Engineer: The target is the phage gp6-like head-tail connector protein from Weissella: MEYKELSEPTDALALLKMLKKRLHIFHDEEDEMLKDILDASVEVVTQFTGVTNLENATYRNLILTRAMYVFNDQAEFFFENYRTEINDLALMDGGEHVAEQKTANA

The starting binder is a nanobody: QVQLQESGGGLVQAGGSLRLSCAASGQTSSLKTMGWFRQAPGKEREFVALIYLKIDSTYYADSVQGRFTISRDNAETTVYLQMNSLKPEDTAVYYCAAAKRLFPIPEDEFDYWGQGTQVTVSS

Where does it sit?

Analyst: Its CDR2 loop meets target Thr10 to Leu13, Thr52 and Leu54. CDR3 lies along a target helix, where acidic Glu32, Asp36 and Asp39 accompany Lys35 and nonpolar Leu38 and Val42. Numbering runs sequentially along each chain, without an antibody scheme. All structures and binding outcomes here are computed estimates, and none has been measured.

Engineer: Binder Tyr52 rests against target Ala12, and binder Asp56 hydrogen-bonds to target Thr52, including backbone to backbone. Do Tyr52→Leu and Asp56→Pro make this a weaker binder?

Analyst: Yes, it is predicted to be far weaker, with no reliable placement on the target. Proline lacks an amide hydrogen and restricts the backbone, which may disrupt the pairing with target Thr52. The starting design remains the parent sequence, which changes only when a mutant improves on it.

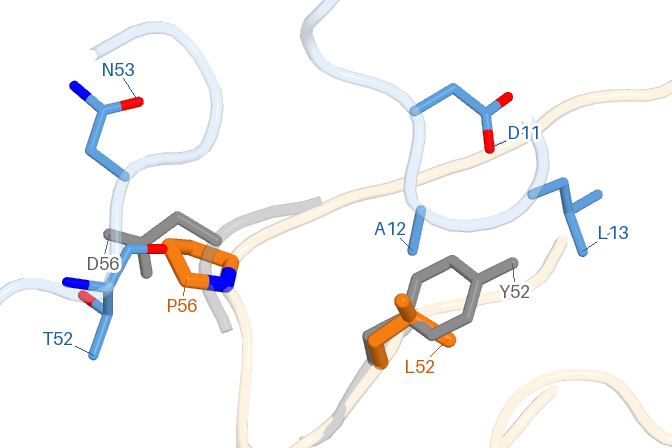
Asp56→Pro and Tyr52→Leu overlaid on the parent pose, with old side chains gray, new ones orange, and target residues including Ala12 and Thr52 blue. Throughout, dashed lines are the polar contacts of just the one model drawn; the discussion ignores those that don't recur across predictions.

Engineer: Binder Leu102 touches target Asp39 and Val42, while binder Ile105 grazes target Lys35. Weaker or stronger: the mutant with Leu102→Ile and Ile105→Thr, plus Tyr52→Ile and Asp56→Gly?

Analyst: Weaker, by prediction. Its position is too uncertain to assign new contacts. Losing an aromatic ring and adding a flexible glycine could loosen CDR2, but no edit is isolated.

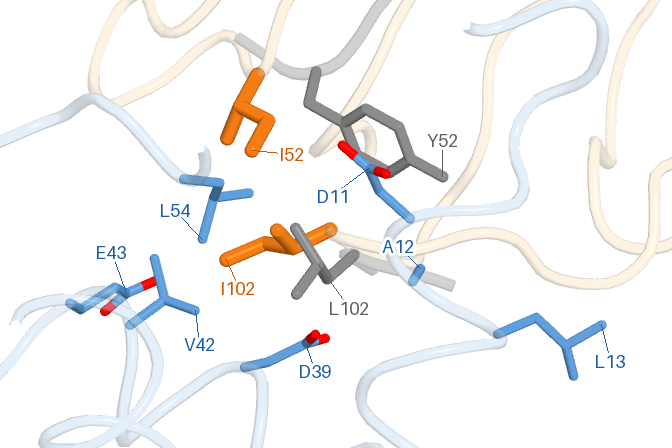
Leu102→Ile and Tyr52→Ile with target Ala12, Asp39 and Val42.

Engineer: Binder Ile55 leans on target Leu54, and binder Tyr59 on target Asp11 and Leu13. Could Ile55→Gln and Tyr59→Met, with Ile105→Met, cost the binder some grip?

Analyst: Yes, the predicted grip loosens greatly, and no clear arrangement emerges. Polar glutamine may be a poor partner for the target's leucine, although either methionine could contribute.

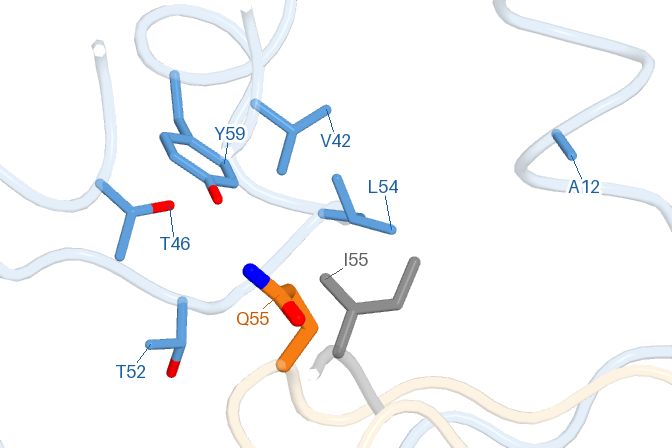
Ile55→Gln with target Val42, Thr52 and Leu54.

Engineer: Binder Phe103 contacts target Leu13, Lys35 and Leu38, while binder Leu50 has no steady partner. Predict the outcome of Leu50→Met, Tyr59→Leu, Leu102→Phe and Phe103→Pro on complex formation.

Analyst: It is predicted to be strongly disfavoured, with no dependable geometry. A bulky ring followed by proline might distort the CDR3 backbone where it hydrogen-bonds to target Asp39.

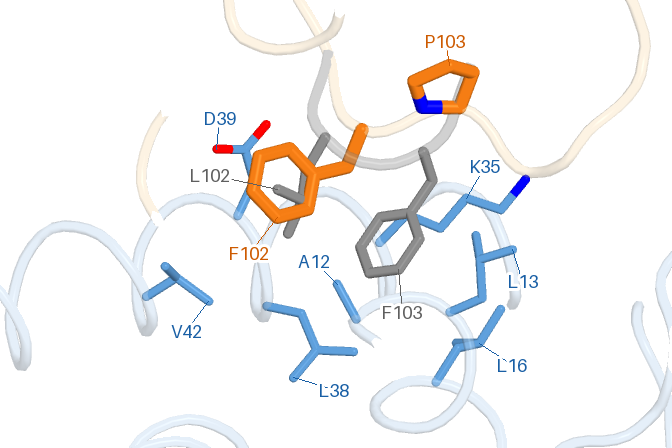
Leu102→Phe and Phe103→Pro overlaid on the parent pose, with target Leu38, Asp39 and Val42.

Engineer: Binder Ser57 hydrogen-bonds to the target backbone at Thr10 and Ala12, and binder Thr58 brushes target Asp11. If the parent sequence acquires Asp56→Lys, Ser57→Leu and Thr58→Ile, which way does binding move?

Analyst: Far downward, the prediction says. New contacts are unresolved, but leucine cannot make serine's side-chain hydrogen bonds, and the charge reversal beside it may add to the cost.

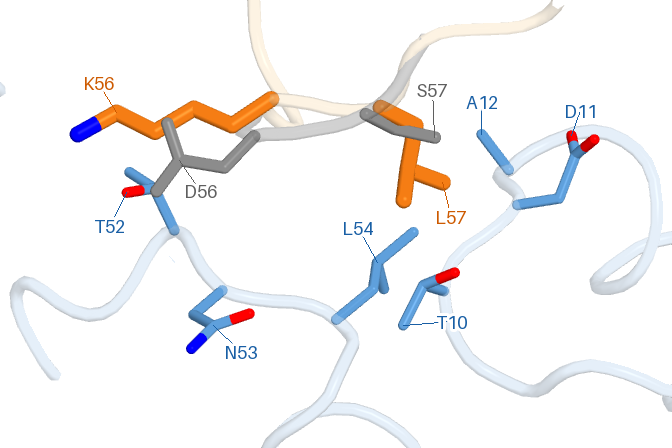
Ser57→Leu and Asp56→Lys overlaid on the parent pose, with target Thr10, Ala12 and Thr52.

Engineer: Would Ile55→Val, Asp56→Glu, Tyr59→Phe and Phe103→Trp make the binder better? The old residues' partners include target Leu54, Thr52, Asp11 and Leu38, respectively.

Analyst: Probably not; it looks far worse in the prediction and finds no definite position. Each edit keeps its broad chemical class, so exact size or hydrogen-bond geometry may matter somewhere in this set.

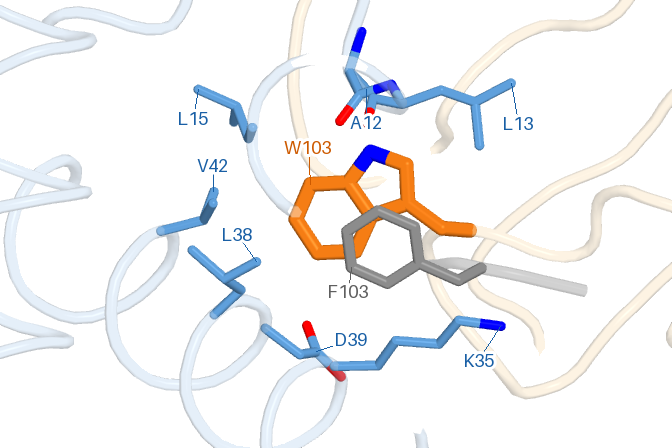
Phe103→Trp with target Leu13, Lys35 and Leu38.

Engineer: Binder Arg101 forms salt bridges with target Glu32 and Asp36, and binder Lys54 just reaches target Thr52. Do Lys54→Arg, Arg101→Tyr, Phe103→Ile and Ile105→Val weaken binding?

Analyst: Yes, computed binding is much weaker, and the placement is uncertain. Neutral tyrosine cannot replace arginine's salt bridges to the acidic helix, a plausible part of the loss.

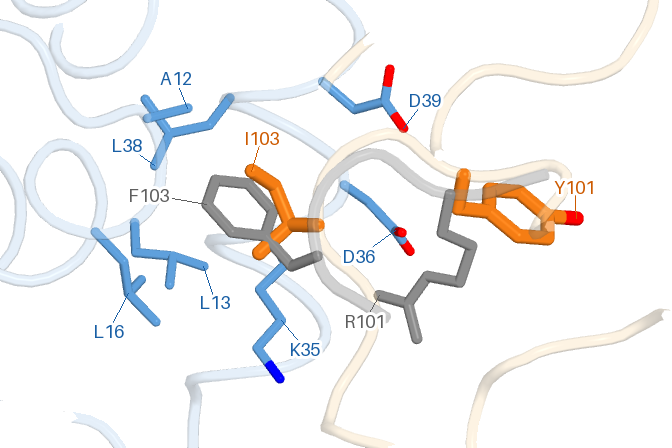
Phe103→Ile and Arg101→Tyr overlaid on the parent pose, with target Lys35, Asp36 and Leu38.

Engineer: Weaker or stronger: Leu31→Ile, Ile55→Leu, Asp56→Gly and Ile105→Thr? Binder Leu31 makes no lasting contact, while the others lie by target Leu54, Thr52 and Lys35.

Analyst: Much weaker, as modelled, with no trustworthy contacts to explain it. Glycine again replaces the residue paired with target Thr52, so excess loop flexibility is one possibility.

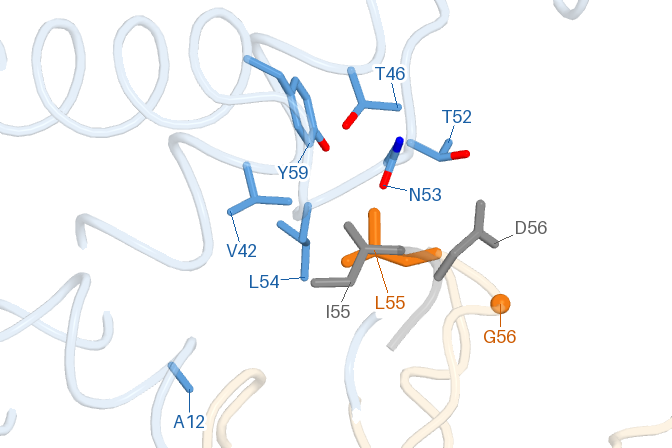
Ile55→Leu and Asp56→Gly with target Val42, Thr52 and Leu54.

Engineer: Binder Glu109 sits near the like charge of target Glu32. Could Glu109→His, together with Ser57→Met and Leu102→Lys, cost some grip?

Analyst: Yes, the expected grip loosens sharply, leaving no settled pose. Any relief of repulsion may be outweighed by losing serine's hydroxyl or putting a charge beside target Val42.

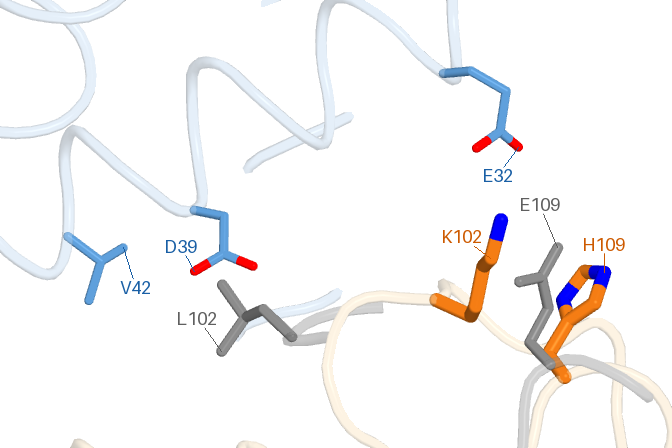
Leu102→Lys and Glu109→His overlaid on the parent pose, with target Glu32, Asp39 and Val42.

Engineer: Predict complex formation with Tyr52→Ile, Ile55→Leu, Ser57→Thr and Glu109→Ile, at positions facing target Ala12, Leu54, Thr10 and Glu32.

Analyst: It is predicted to be strongly disfavoured. Without a credible pose, the cause stays open. Threonine keeps a hydroxyl, but its extra methyl might crowd the target backbone.

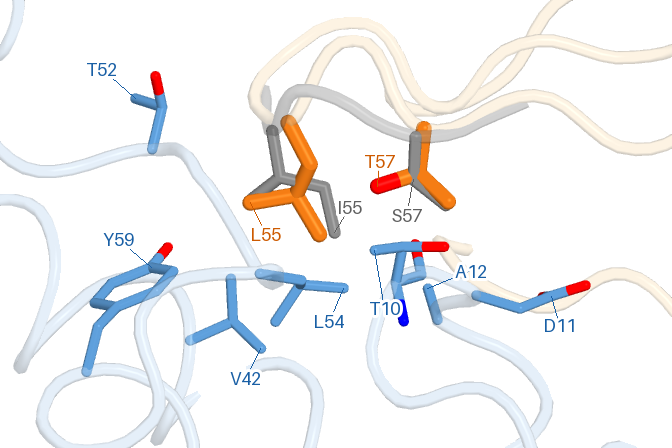
Ile55→Leu and Ser57→Thr overlaid on the parent pose, with target Thr10, Ala12 and Leu54.

Engineer: Would just Tyr52→Ile and Phe103→Ile make the binder better? They replace the ring on target Ala12 and the ring on target Leu13, Lys35 and Leu38.

Analyst: Probably not; predicted binding is worse, and the new contacts are unclear. Every mutant lacking binder Tyr52 has fared poorly, which suggests that it matters, though it never changes alone.

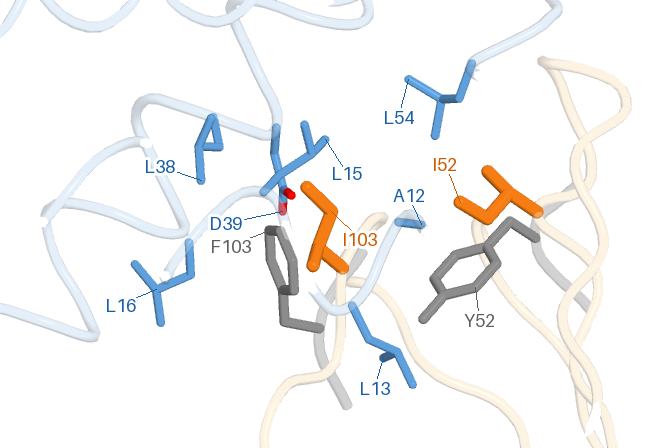
Phe103→Ile and Tyr52→Ile with target Ala12, Leu13 and Leu38.

Engineer: Binder Tyr59 lies against target Asp11 and Leu13, while binder Pro106 has no regular partner. If the parent sequence acquires Tyr59→Asn and Pro106→Asn, where does binding move?

Analyst: Far upward, by prediction, and this mutant becomes the parent sequence. Binder Asn59 touches target Thr10 and hydrogen-bonds to both the backbone and side chain of target Asp11. Binder Asn106 makes no steady contact.

The pose also shifts. Binder Phe47 reaches target Thr10, and binder Tyr52 gains a hydrogen bond to the target's Asp11 backbone. Binder Ser57 loses its bond to target Ala12, and binder Phe103 leaves target Leu13 and Lys35. A short amide may suit this polar spot, offering bonds that methionine, leucine and phenylalanine cannot, but removing proline could also let CDR3 resettle.

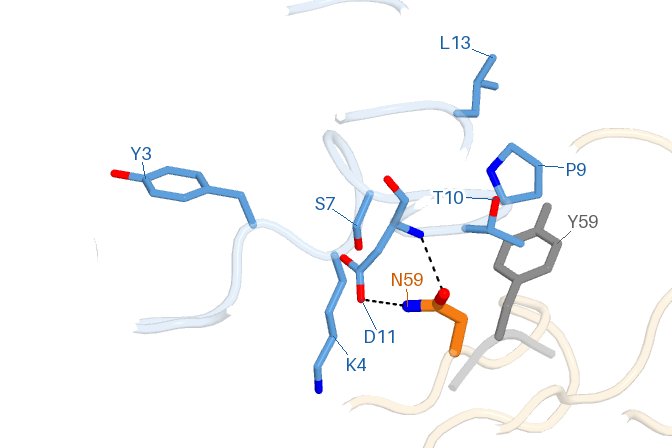
Tyr59→Asn with target Thr10, Asp11 and Leu13.

Engineer: Binder Ile105 now nestles against target Ala12, Leu13, Leu16 and Lys35. Binder Glu109 forms a salt bridge with that lysine, and binder Ile55 still touches target Leu54. Do Ile55→Leu, Ile105→Thr and Glu109→Asp make a weaker binder?

Analyst: No, a stronger one is predicted, and all three edits carry forward. Binder Leu55 spans target Val42, Thr52 and Leu54. Binder Thr105 keeps the packing, hydrogen-bonds to target Lys35 and pairs backbones with target Leu6. Binder Asp109 retains the salt bridge, still near target Glu32. Elsewhere, binder Asn106 gains target Tyr3, while binder Asp56 loses its packing against target Thr52.

Broader packing and added hydrogen bonds may explain the gain. Leu55 and Thr105 both appear in earlier losing mutants, so their value probably depends on the pose or the accompanying edits.

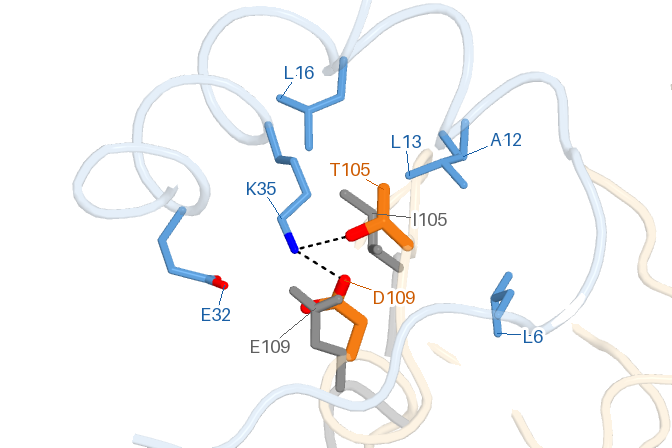
Ile105→Thr and Glu109→Asp with target Leu6, Glu32 and Lys35.

Engineer: Binder Arg101 still bridges to target Glu32 and Asp36, and binder Asn106 touches target Tyr3 and Glu5. Weaker or stronger: Arg101→Leu and Asn106→Lys, with Leu55→Ile and Asp109→Tyr?

Analyst: Far weaker, as computed, so the parent sequence stays. No reliable pose remains. Both charged partners of the target's Glu32, Lys35 and Asp36 patch are removed, which likely contributes.

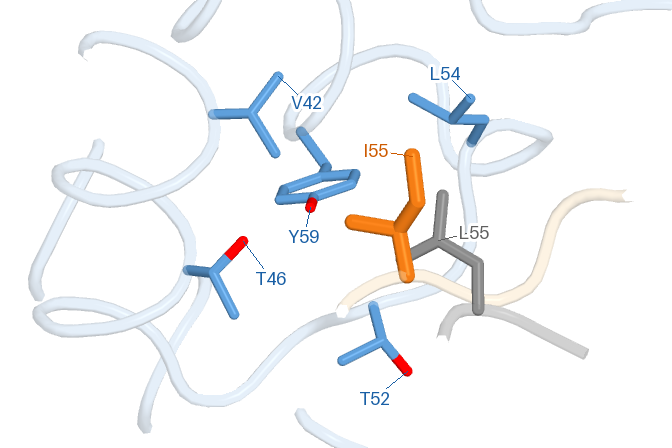
Leu55→Ile with target Val42, Thr52 and Leu54.

Engineer: Binder Leu102 touches target Val42, and binder Phe103 touches target Ala12, Leu15, Leu38 and Val42. Binder Pro104 skims target Leu6 and Ala12, and binder Asp108 skims target Glu2 and Tyr3. Could Leu102→Ile, Phe103→Ile, Pro104→Ala and Asp108→Pro cost some grip?

Analyst: No, the predicted grip tightens, and these edits join the parent sequence. Both isoleucines keep the backbone hydrogen bonds to target Asp39 and now also press against it. Binder Ile102 retains target Val42, and binder Ile103 meets target Ala12, Lys35 and Leu38. Binder Ala104 stays marginal, and Pro108 has no steady contact.

Binder Leu50 and Asp56 gain packing against target Thr10 and Thr52, respectively, while binder Asn106 loses its contacts. Compact branched side chains may fit the helix better in this pose, although Ile102 and Ile103 also occur in earlier losing mutants, and the proline changes could matter too.

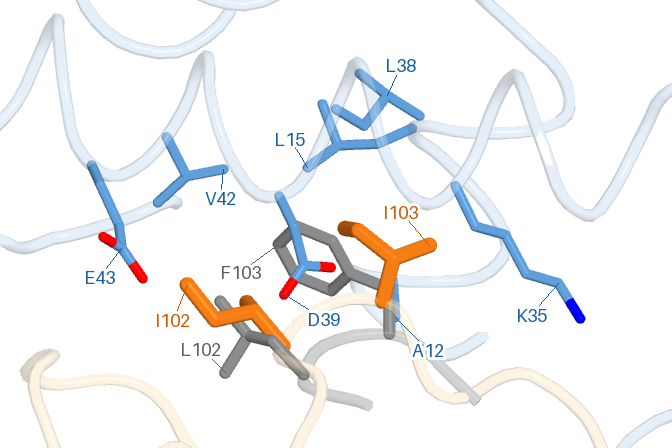
Phe103→Ile and Leu102→Ile with target Lys35, Leu38, Asp39 and Val42.

Engineer: Binder Tyr52 hydrogen-bonds to the target backbone at Asp11 and Ala12. Binder Asp56 and Asn59 bond to target Thr52 and Asp11, respectively, and binder Phe110 grazes target Leu6. Predict complex formation with Tyr52→Phe, Asp56→Asn, Asn59→Tyr and Phe110→Val.

Analyst: It is predicted to be strongly disfavoured, so these edits are dropped. The pose shifts. Binder Phe52 still rests on target Ala12 and Leu54, and binder Tyr59 on target Asp11, but their hydrogen bonds are gone. Binder Asn56 hardly reaches target Thr52, binder Val110 has no stable partner, and binder Glu44 loses its salt bridge with target Lys4. Packing alone seems unable to replace the polar network.

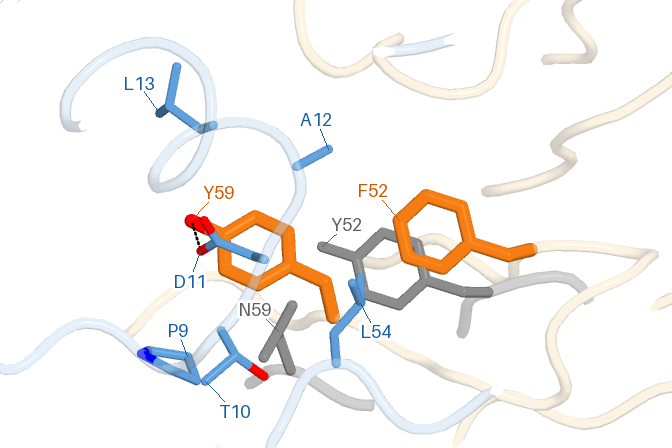
Tyr52→Phe and Asn59→Tyr with target Asp11, Ala12 and Leu54.

Engineer: Which design is best overall?

Analyst: The one carrying Ile55→Leu, Tyr59→Asn, Leu102→Ile, Phe103→Ile, Pro104→Ala, Ile105→Thr, Pro106→Asn, Asp108→Pro and Glu109→Asp. It is predicted to bind far better than the start, with a confidently modelled interface: QVQLQESGGGLVQAGGSLRLSCAASGQTSSLKTMGWFRQAPGKEREFVALIYLKLDSTNYADSVQGRFTISRDNAETTVYLQMNSLKPEDTAVYYCAAAKRIIATNEPDFDYWGQGTQVTVSS

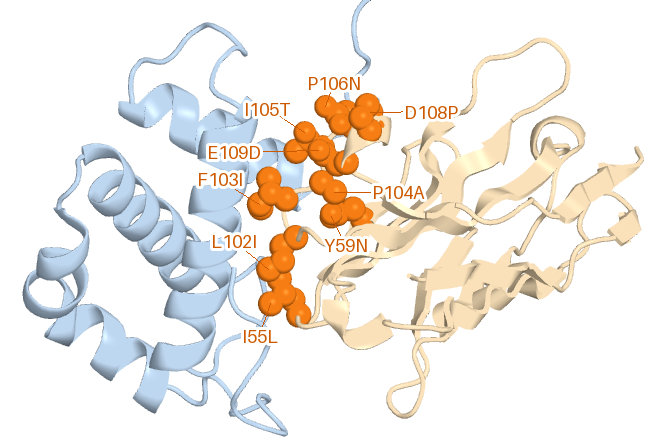
The whole final complex, with the target pale blue, the binder pale orange and side chains that differ from the start as orange spheres.

Engineer: What does this target want from a binder?

Analyst: In CDR2, the predictions favour hydrogen bonding: Tyr52 and Asn59 around target Asp11, Asp56 against target Thr52, and a small Ser57 at the target's Leu54 backbone. Beside them, nonpolar binder Leu55 covers target Val42 and Leu54.

In CDR3, they favour positive Arg101 for target Glu32 and Asp36, and acidic Asp109 for target Lys35. Binder Ile102 and Ile103 supply nonpolar packing while their backbones bond to target Asp39, and binder Thr105 combines packing with a hydroxyl. Framework Phe37 and Phe47 cover target Leu6, and framework Glu44 pairs with target Lys4.

Because edits come in groups, individual preferences remain inferences. The predictions argue against stripping CDR2's hydrogen-bonding groups, removing CDR3's salt bridges, or putting proline at binder positions 56 and 103, where the backbone itself engages the target.